The target was B9 domain-containing protein 2, with this sequence: MAEVHVIGQILDAEEFSDTSLFCKWLMKVGGGWKVVEGEISGQTQTDTSSLSKTYFCHPIDVHLSTKTIQNWPKIHLEVWHLDNYDRQEIRGYGTTFIPSTPGSHLVKCLIWKPQGSTKDEIMQKFLGGGIQLKSLSTLDNPLDLMKLHTVSMGIVNLRLNIILRHFDKFGITC

The starting minibinder had this sequence: MDDIWELADQFGDLAEELERAGQDDQADFVIRTYRRAMVRAIRSGPGNPETIRFWREILEELQRRFAPDIARRRQ

In silico complex, binder last:
């Protein structure tokens, strides 16, 4: 069995217009892959500092095994804002593949939000809500993602160190 | 600036050398030690130098301890 160790952190968020952000995350593990150890989902703490950049410093420590090099793992992200009344509002979504080469990687994950019609935007302004995806499964389908009209909201940075084990059986170094 | 990530790369390098030498149990031990080091370093805040220094010393001890195992089994 080939193995992948993903160890690192969700570092920070930048270029968002808000502070008091937190991040929800889910590692998507496809067919032929198994989680040997570690949490594949979680939520960061909220950084309530008044700094210009949100710092999560949230650890990721996942051990995967696989029979295939297909269906390579991804991380899905949601960025949320927490207001003074503990109300949560989604700020955007992102997805990125786990790096496939050994060693440390800085991963910049673009966070985006679906753009609504002018009518929906006016209603959102008065009601305080926004367009949200019905489920994170939309992030798994690239054709559905290409259908969405989106607006860039900011960036979440991750630092991930990758250790690959026993991949030589696939005739490649990864 | 990235001393913790430099350590991560070096732990990974040691595990790879041990695997190529056929020392799978030792590679597993190195990886488990690295995982504990990294999670602890991340949780102690940004770049805590005492934590980094401690885990660098652990890495150096593992390199010394397993150097013969690497040398005996050719890559």
């Amino acid at each position: 069995m080939a193995e992948v160790h993903v160890i690192g952190q969700i570092l920070d968020a930048e270029e968002f217009s808000d502070t008091s952000l937190f991040c929800k995350w889910l590692m998507k593990v496809g067919g032929g892959w198994k989680v040997v150890e570690g949490e594949i989902s979680g939520q960061t703490q909220t950084d309530t500092s008044s700094l210009s950049k949100t710092y999560f410093c949230h650890p990721i420590d996942v051990h995967l095994s696989t029979k295939t090099i297909q269906n390579w793992p991804k991380i899905h992200l949601e960025v949320w804002h927490l207001d003074n009344y503990d109300r949560q509002e989604i700020r955007g979504y992102g997805t990125t593949f786990i790096p496939s080469t050994p060693g440390s990687h800085l991963v910049k994950c673009l966070i985006w939000k679906p753009q609504g019609s002018t009518k929906d935007e006016i209603m959102q302004k008065f009601l305080g809500g926004g367009i949200q995806l019905k489920s994170l499964s939309t992030l798994d389908n690239p054709l559905d993602l290409m259908k969405l009209h989106t607006v860039s909201m900011g960036i979440v940075n991750l630092r991930l160190n990758i250790i690959l084990r026993h991949f030589d059986k696939f005739g490649i170094t990864c | 600036m990235d001393d913790i990530w430099e350590l991560a790369d070096q732990f990974g390098d040691l595990a790879e050398e041990l695997e190529r030498a056929g020392q799978d149990d030792q590679a597993d031990f190195v990886i488990r030690t690295y995982r504990r080091a990294m999670v602890r370093a991340i949780r102690s805040g940004p770049g805590n130098p005492e934590t980094i220094r401690f885990w660098r010393e652990i890495l150096e001890e593992l390199q010394r301890r397993f150097a013969p195992d690497i040398a005996r089994r050719r890559q």

All structures and binding effects described here, however plausible, were computed rather than measured.

The first variant changed the binder's aspartate 28 to serine, arginine 35 to glutamate and arginine 43 to lysine. In this second helix, Asp28 had formed a salt bridge with target Arg165, Arg35 had touched target Ile7 and paired with Glu37 and Asp61, and Arg43 had rested on target Pro59. The variant scored far below the starting design, which remained the current lead. No reliable pose emerged, possibly because serine removed a charge pair while glutamate faced two acids.

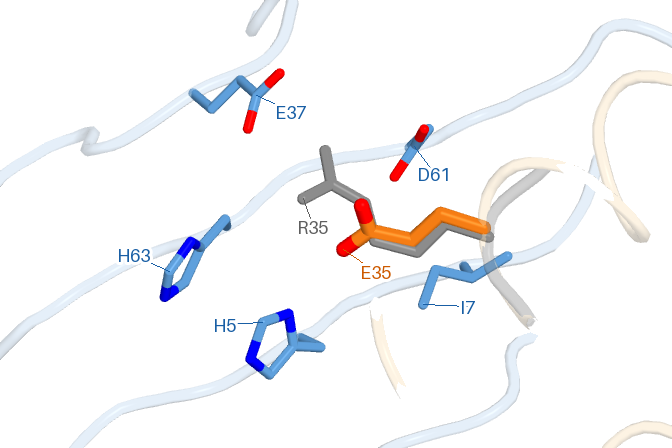
Arginine 35 to glutamate, overlaid on the earlier pose near target Ile7, Glu37 and Asp61, with the old side chain gray, the new one orange and target residues blue. Throughout, dashed lines are the polar contacts of just the one model drawn; the text goes by what most predictions agree on, which may be fewer bonds.

The next variant changed aspartate 9 to tyrosine, glutamate 19 to histidine and methionine 38 to phenylalanine. In the first helix, Asp9 had hydrogen-bonded to target Ser104 and Asn161, while Glu19 had paired with target Arg165 and hydrogen-bonded to the His166 backbone. Met38 had touched target Ile7. Predicted affinity decreased sharply, and the binder's placement became uncertain. Bulky rings may have disrupted these close contacts.

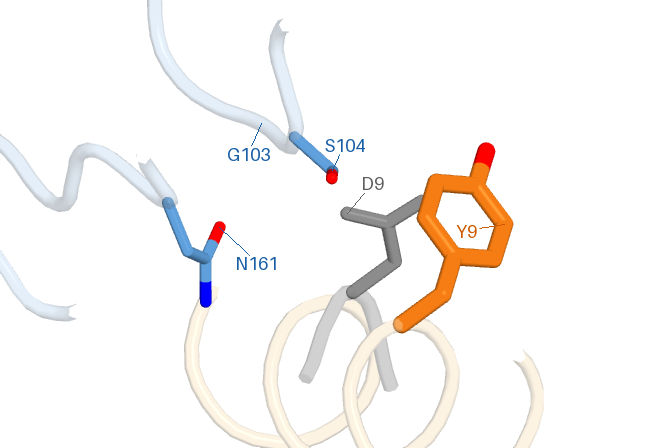
Aspartate 9 to tyrosine, near target Ser104 and Asn161.

Glutamate 19 to serine and aspartate 28 to glycine replaced two partners of target Arg165, and isoleucine 42 to threonine altered a residue lying against target Gly8, Gln9 and Pro59. The predicted effect was strongly negative. Ser19 hydrogen-bonded to Arg165, Gly28 only grazed it, and Thr42 hydrogen-bonded to Gln9. Contacts also shifted along the first helix. The new hydrogen bonds probably could not make up for the lost salt bridges and packing.

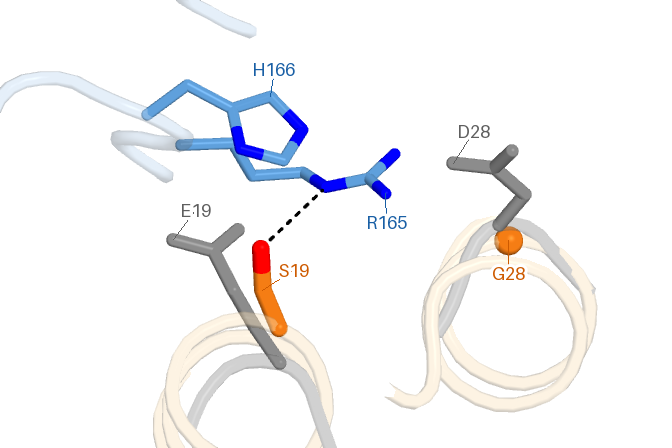
Glutamate 19 to serine and aspartate 28 to glycine, near target Arg165 and His166.

Another variant combined glutamate 19 to lysine, aspartate 28 to glutamate and isoleucine 31 to methionine. All three original residues had contacted target Arg165, with Ile31 also touching His5 and Ile163. It scored far below the current lead and had no dependable pose. Repulsion between Lys19 and the arginine was one plausible cause.

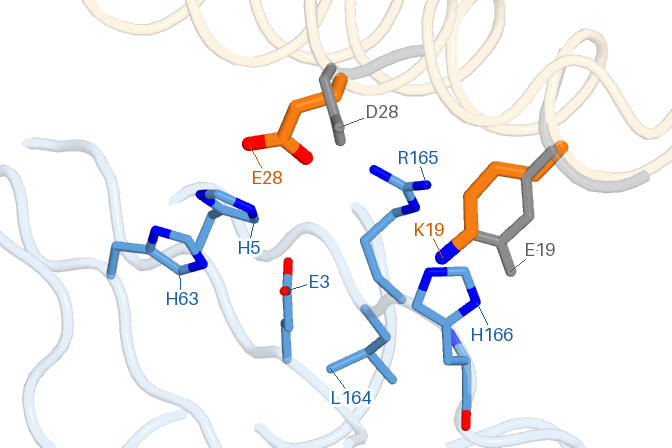
Glutamate 19 to lysine and aspartate 28 to glutamate, overlaid on the earlier pose near target Glu3, Arg165 and His166.

Glycine 12 to alanine was paired with isoleucine 42 to leucine. Gly12 had just brushed target Ile163, and Ile42 had covered target Gly8, Gln9 and Pro59. Predicted affinity decreased steeply, leaving no trustworthy binding arrangement. Both mutations were chemically modest, so the fit at one or both sites may have been tight.

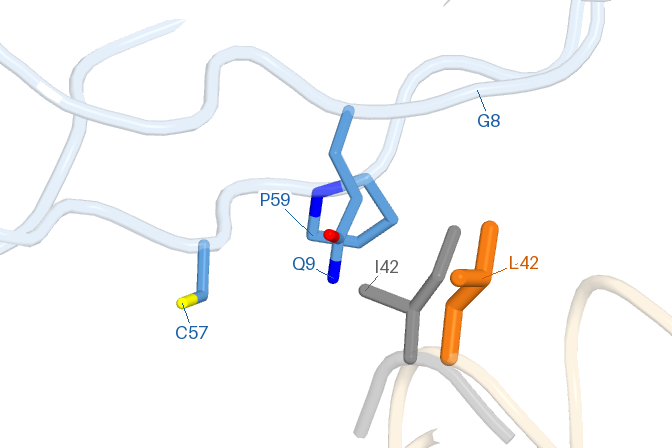
Isoleucine 42 to leucine, near target Gly8, Gln9 and Pro59.

Tryptophan 5 to histidine came with aspartate 9 to asparagine, glutamate 19 to lysine and isoleucine 42 to tyrosine. Trp5 had spread across target Gly8, Gln9, Ser104, Arg159 and Asn161, and the others had touched target Ser104, Arg165 and Pro59, respectively. This variant scored far below the current lead. Its docking was unresolved, perhaps reflecting the smaller ring at position 5 or the reversed charge at 19.

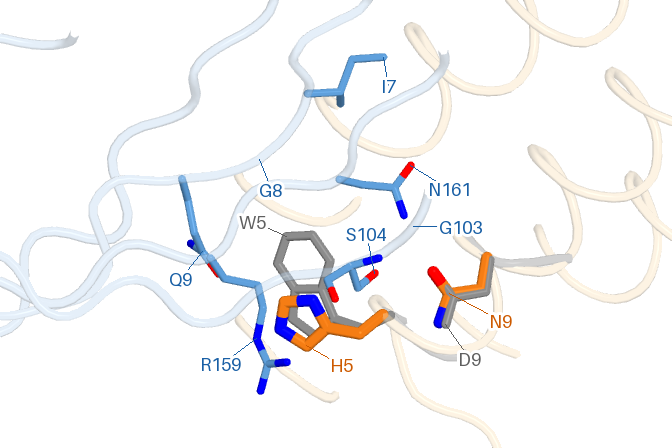
Tryptophan 5 to histidine and aspartate 9 to asparagine, overlaid on the earlier pose near target Ser104, Arg159 and Asn161.

Tryptophan 5 to tyrosine, glycine 12 to methionine and glutamate 19 to glutamine altered residues facing target Arg159, Ile163 and Arg165, respectively. The predicted effect was heavily negative, with no convincing pose. Tyrosine offered less surface, methionine needed more room and glutamine lacked a charge, and any of these could have contributed.

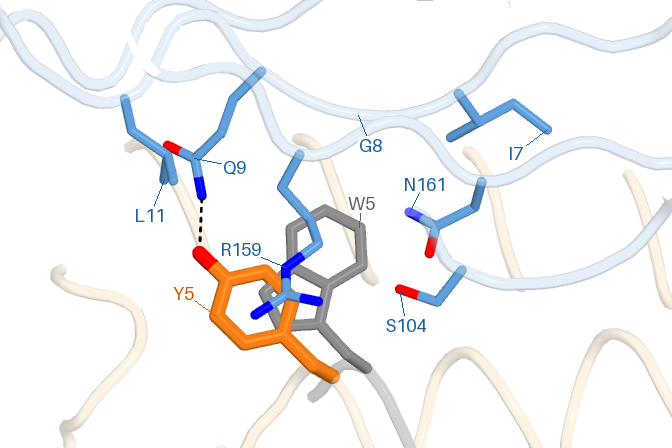
Tryptophan 5 to tyrosine, near target Gln9, Ser104, Arg159 and Asn161.

The following variant changed glutamate 16 to phenylalanine and valine 39 to methionine. Glu16 had made no steady target contact, whereas Val39 had touched target Asp61. Predicted affinity increased, and this became the current lead. Phe16 reached target Cys174 and Met39 stayed against Asp61, although binder Arg43 left target Pro59. Added nonpolar contact may have helped, but neither mutation was tested alone.

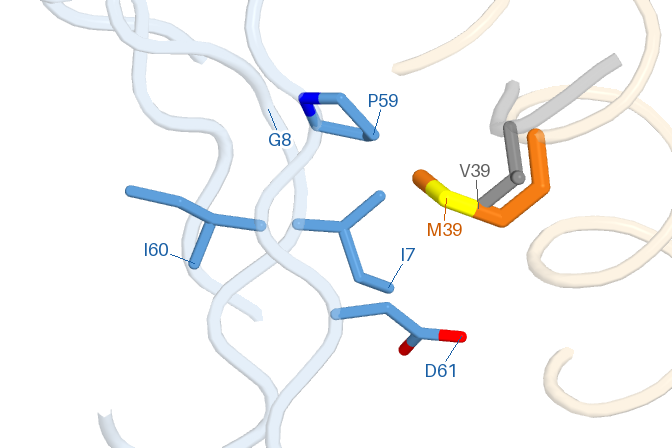
Valine 39 to methionine, near target Pro59 and Asp61.

Glutamate 19 to arginine and arginine 35 to valine then replaced the partner of target Arg165 and that of target Glu37 and Asp61. The variant scored far below the current lead and could not be placed with confidence. Losing complementary charges at both sites was the likely reason.

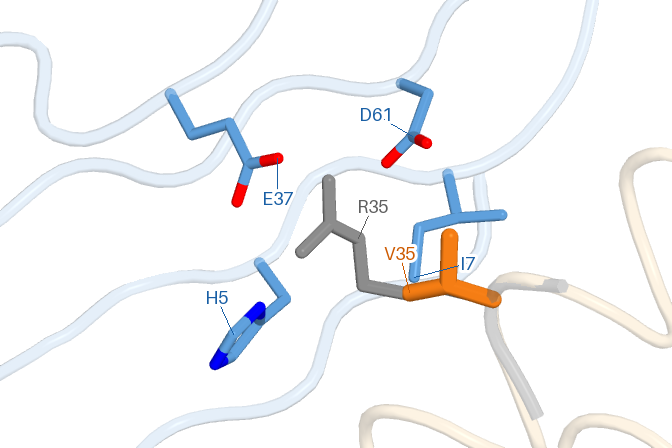
Arginine 35 to valine, overlaid on the earlier pose near target Ile7, Glu37 and Asp61.

Aspartate 2 to glutamate and glutamine 26 to lysine, both at sites without steady target contacts, accompanied tyrosine 34 to histidine. Tyr34 had lain against target Ile7, Asn161 and Ile163 and hydrogen-bonded to Asn161. The predicted effect was positive, so all three were carried forward. His34 kept the hydrogen bond and the Ile7 contact, while Glu2 and Lys26 stayed clear of the target. The contacts did not explain the gain.

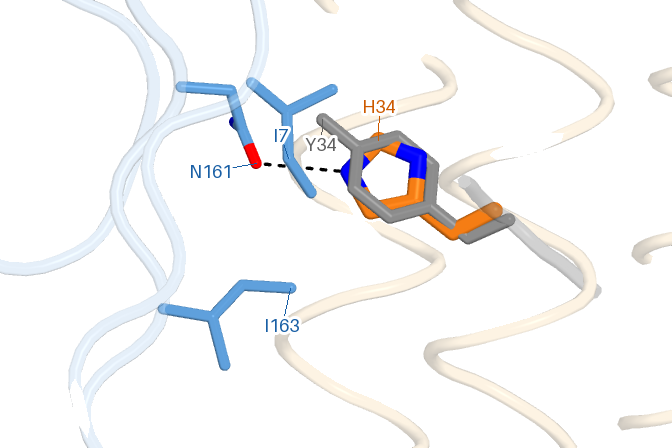
Tyrosine 34 to histidine, near target Ile7, Asn161 and Ile163.

Phenylalanine 16 to arginine and glutamate 19 to aspartate changed the residues touching target Cys174 and target Arg165 and His166, respectively. Predicted affinity was essentially unchanged, and the current lead stood. Arg16 still touched Cys174, and Asp19 kept the salt bridge but lost His166. Binder Arg20 gained a hydrogen bond to the Cys174 backbone, while binder Asp24 traded its Arg165 salt bridge for a backbone hydrogen bond. Keeping an acid at 19 may have made this rearrangement tolerable.

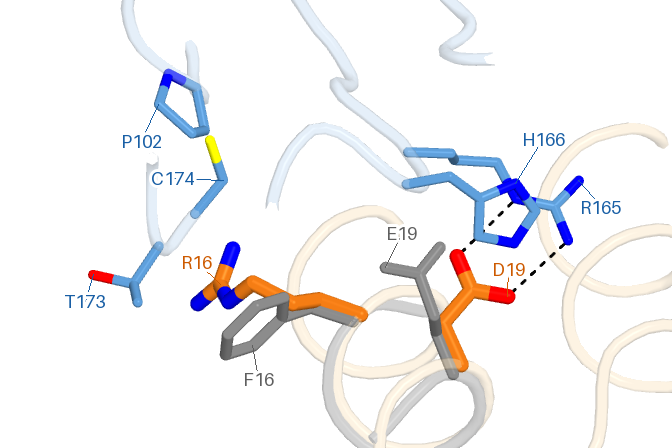
Glutamate 19 to aspartate and phenylalanine 16 to arginine, near target Arg165, His166 and Cys174.

A further variant joined aspartate 9 to glutamate, phenylalanine 16 to methionine, arginine 35 to glutamate and isoleucine 42 to threonine. The original residues had contacted target Ser104, Cys174, the Glu37 and Asp61 pair, and Gln9, respectively. The predicted effect was severely negative, and no clear pose was found. An acid at 35 was again a suspect, given its acidic neighbors on the target.

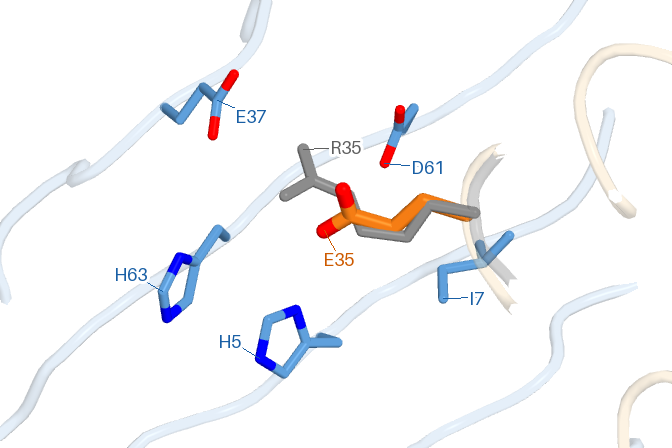
Arginine 35 to glutamate, overlaid on the earlier pose near target Glu37 and Asp61.

Phenylalanine 16 to tyrosine, glutamate 19 to arginine and alanine 27 to leucine came next. Phe16 had touched target Cys174, Glu19 had paired with target Arg165, and Ala27 had skimmed that arginine. Predicted affinity decreased greatly, and the complex was poorly defined. Arg19 may have repelled Arg165, or Leu27 may have crowded it.

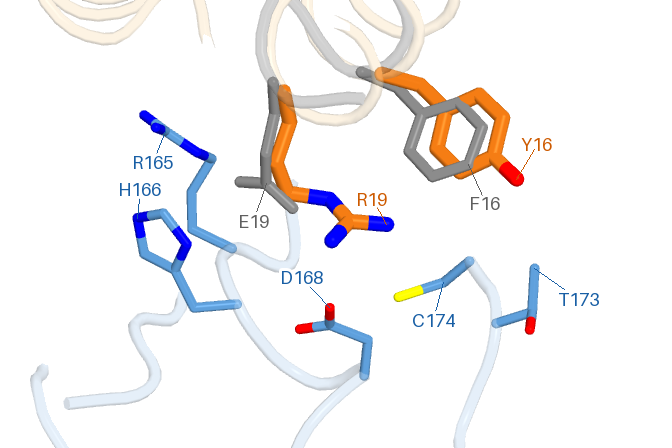
Glutamate 19 to arginine and phenylalanine 16 to tyrosine, overlaid on the earlier pose near target Arg165, Asp168 and Cys174.

Methionine 1 to proline, aspartate 9 to asparagine, glutamine 10 to arginine and tryptophan 55 to methionine were made together. Only Asp9 had held the target steadily, through Ser104 and Asn161. This variant scored above the current lead and replaced it. Asn9 preserved the hydrogen bonds, the other new residues made no steady target contact, and binder His34 lost target Ile7. The source of the gain was unclear, but position 9 evidently did not require a charge.

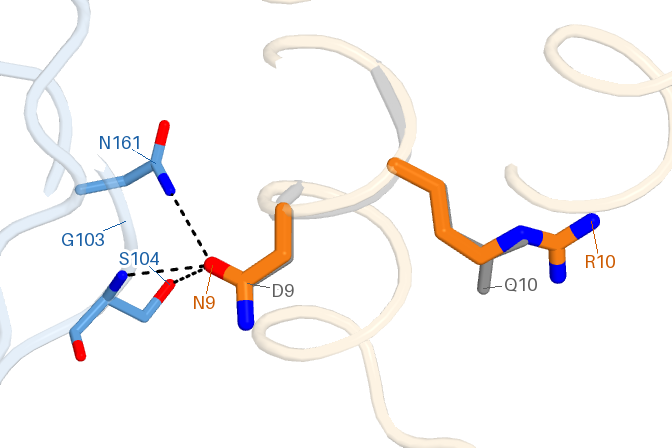
Aspartate 9 to asparagine and glutamine 10 to arginine, near target Ser104 and Asn161.

Asparagine 9 to valine was combined with aspartate 28 to glutamate. Asn9 had hydrogen-bonded to target Ser104 and Asn161, and Asp28 had paired with target Arg165 while lying near target Glu3. Predicted affinity decreased drastically, with no credible pose. Valine's side chain could not form hydrogen bonds, and the longer glutamate may have approached Glu3 too closely.

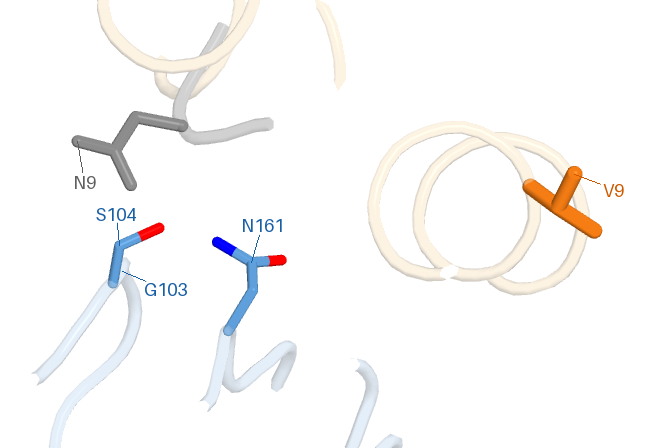
Asparagine 9 to valine, overlaid on the earlier pose near target Ser104 and Asn161.

The best design therefore carried Pro1, Glu2, Asn9, Arg10, Phe16, Lys26, His34, Met39 and Met55. It scored far above the starting design, with a confidently predicted interface, and had this sequence: PEDIWELANRFGDLAFELERAGQDDKADFVIRTHRRAMMRAIRSGPGNPETIRFMREILEELQRRFAPDIARRRQ

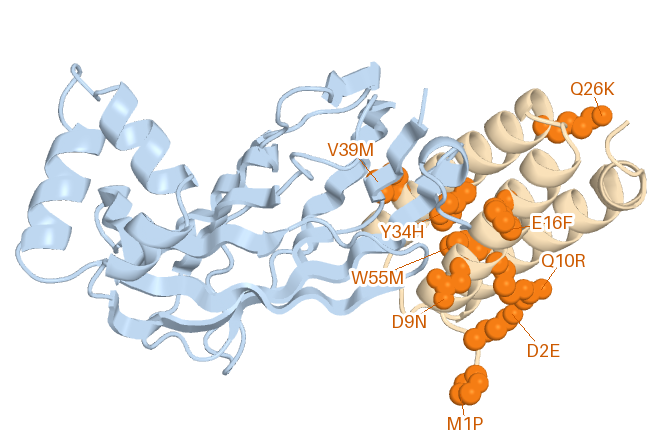
The final complex, with the target pale blue, the binder pale orange and the side chains that differ from the start as orange spheres.

Because mutations always came in groups, individual preferences remained inferences. The predictions favored binder acids at 19, 24 and 28 around target Arg165, and Arg35 opposite target Glu37 and Asp61. They favored a short polar residue at 9 and a hydrogen-bonding ring at 34, both engaging target Asn161. Broad packing came from binder Trp5, Ile31, Met38 and Ile42, with Phe16 and Met39 accompanying one gain. Changes to avoid, by the same predictions, were removing or reversing the charge at 19 or 35, replacing Asp28 or Ile42, shrinking Trp5 and enlarging Gly12, each of which appeared only in variants that scored far below the current lead.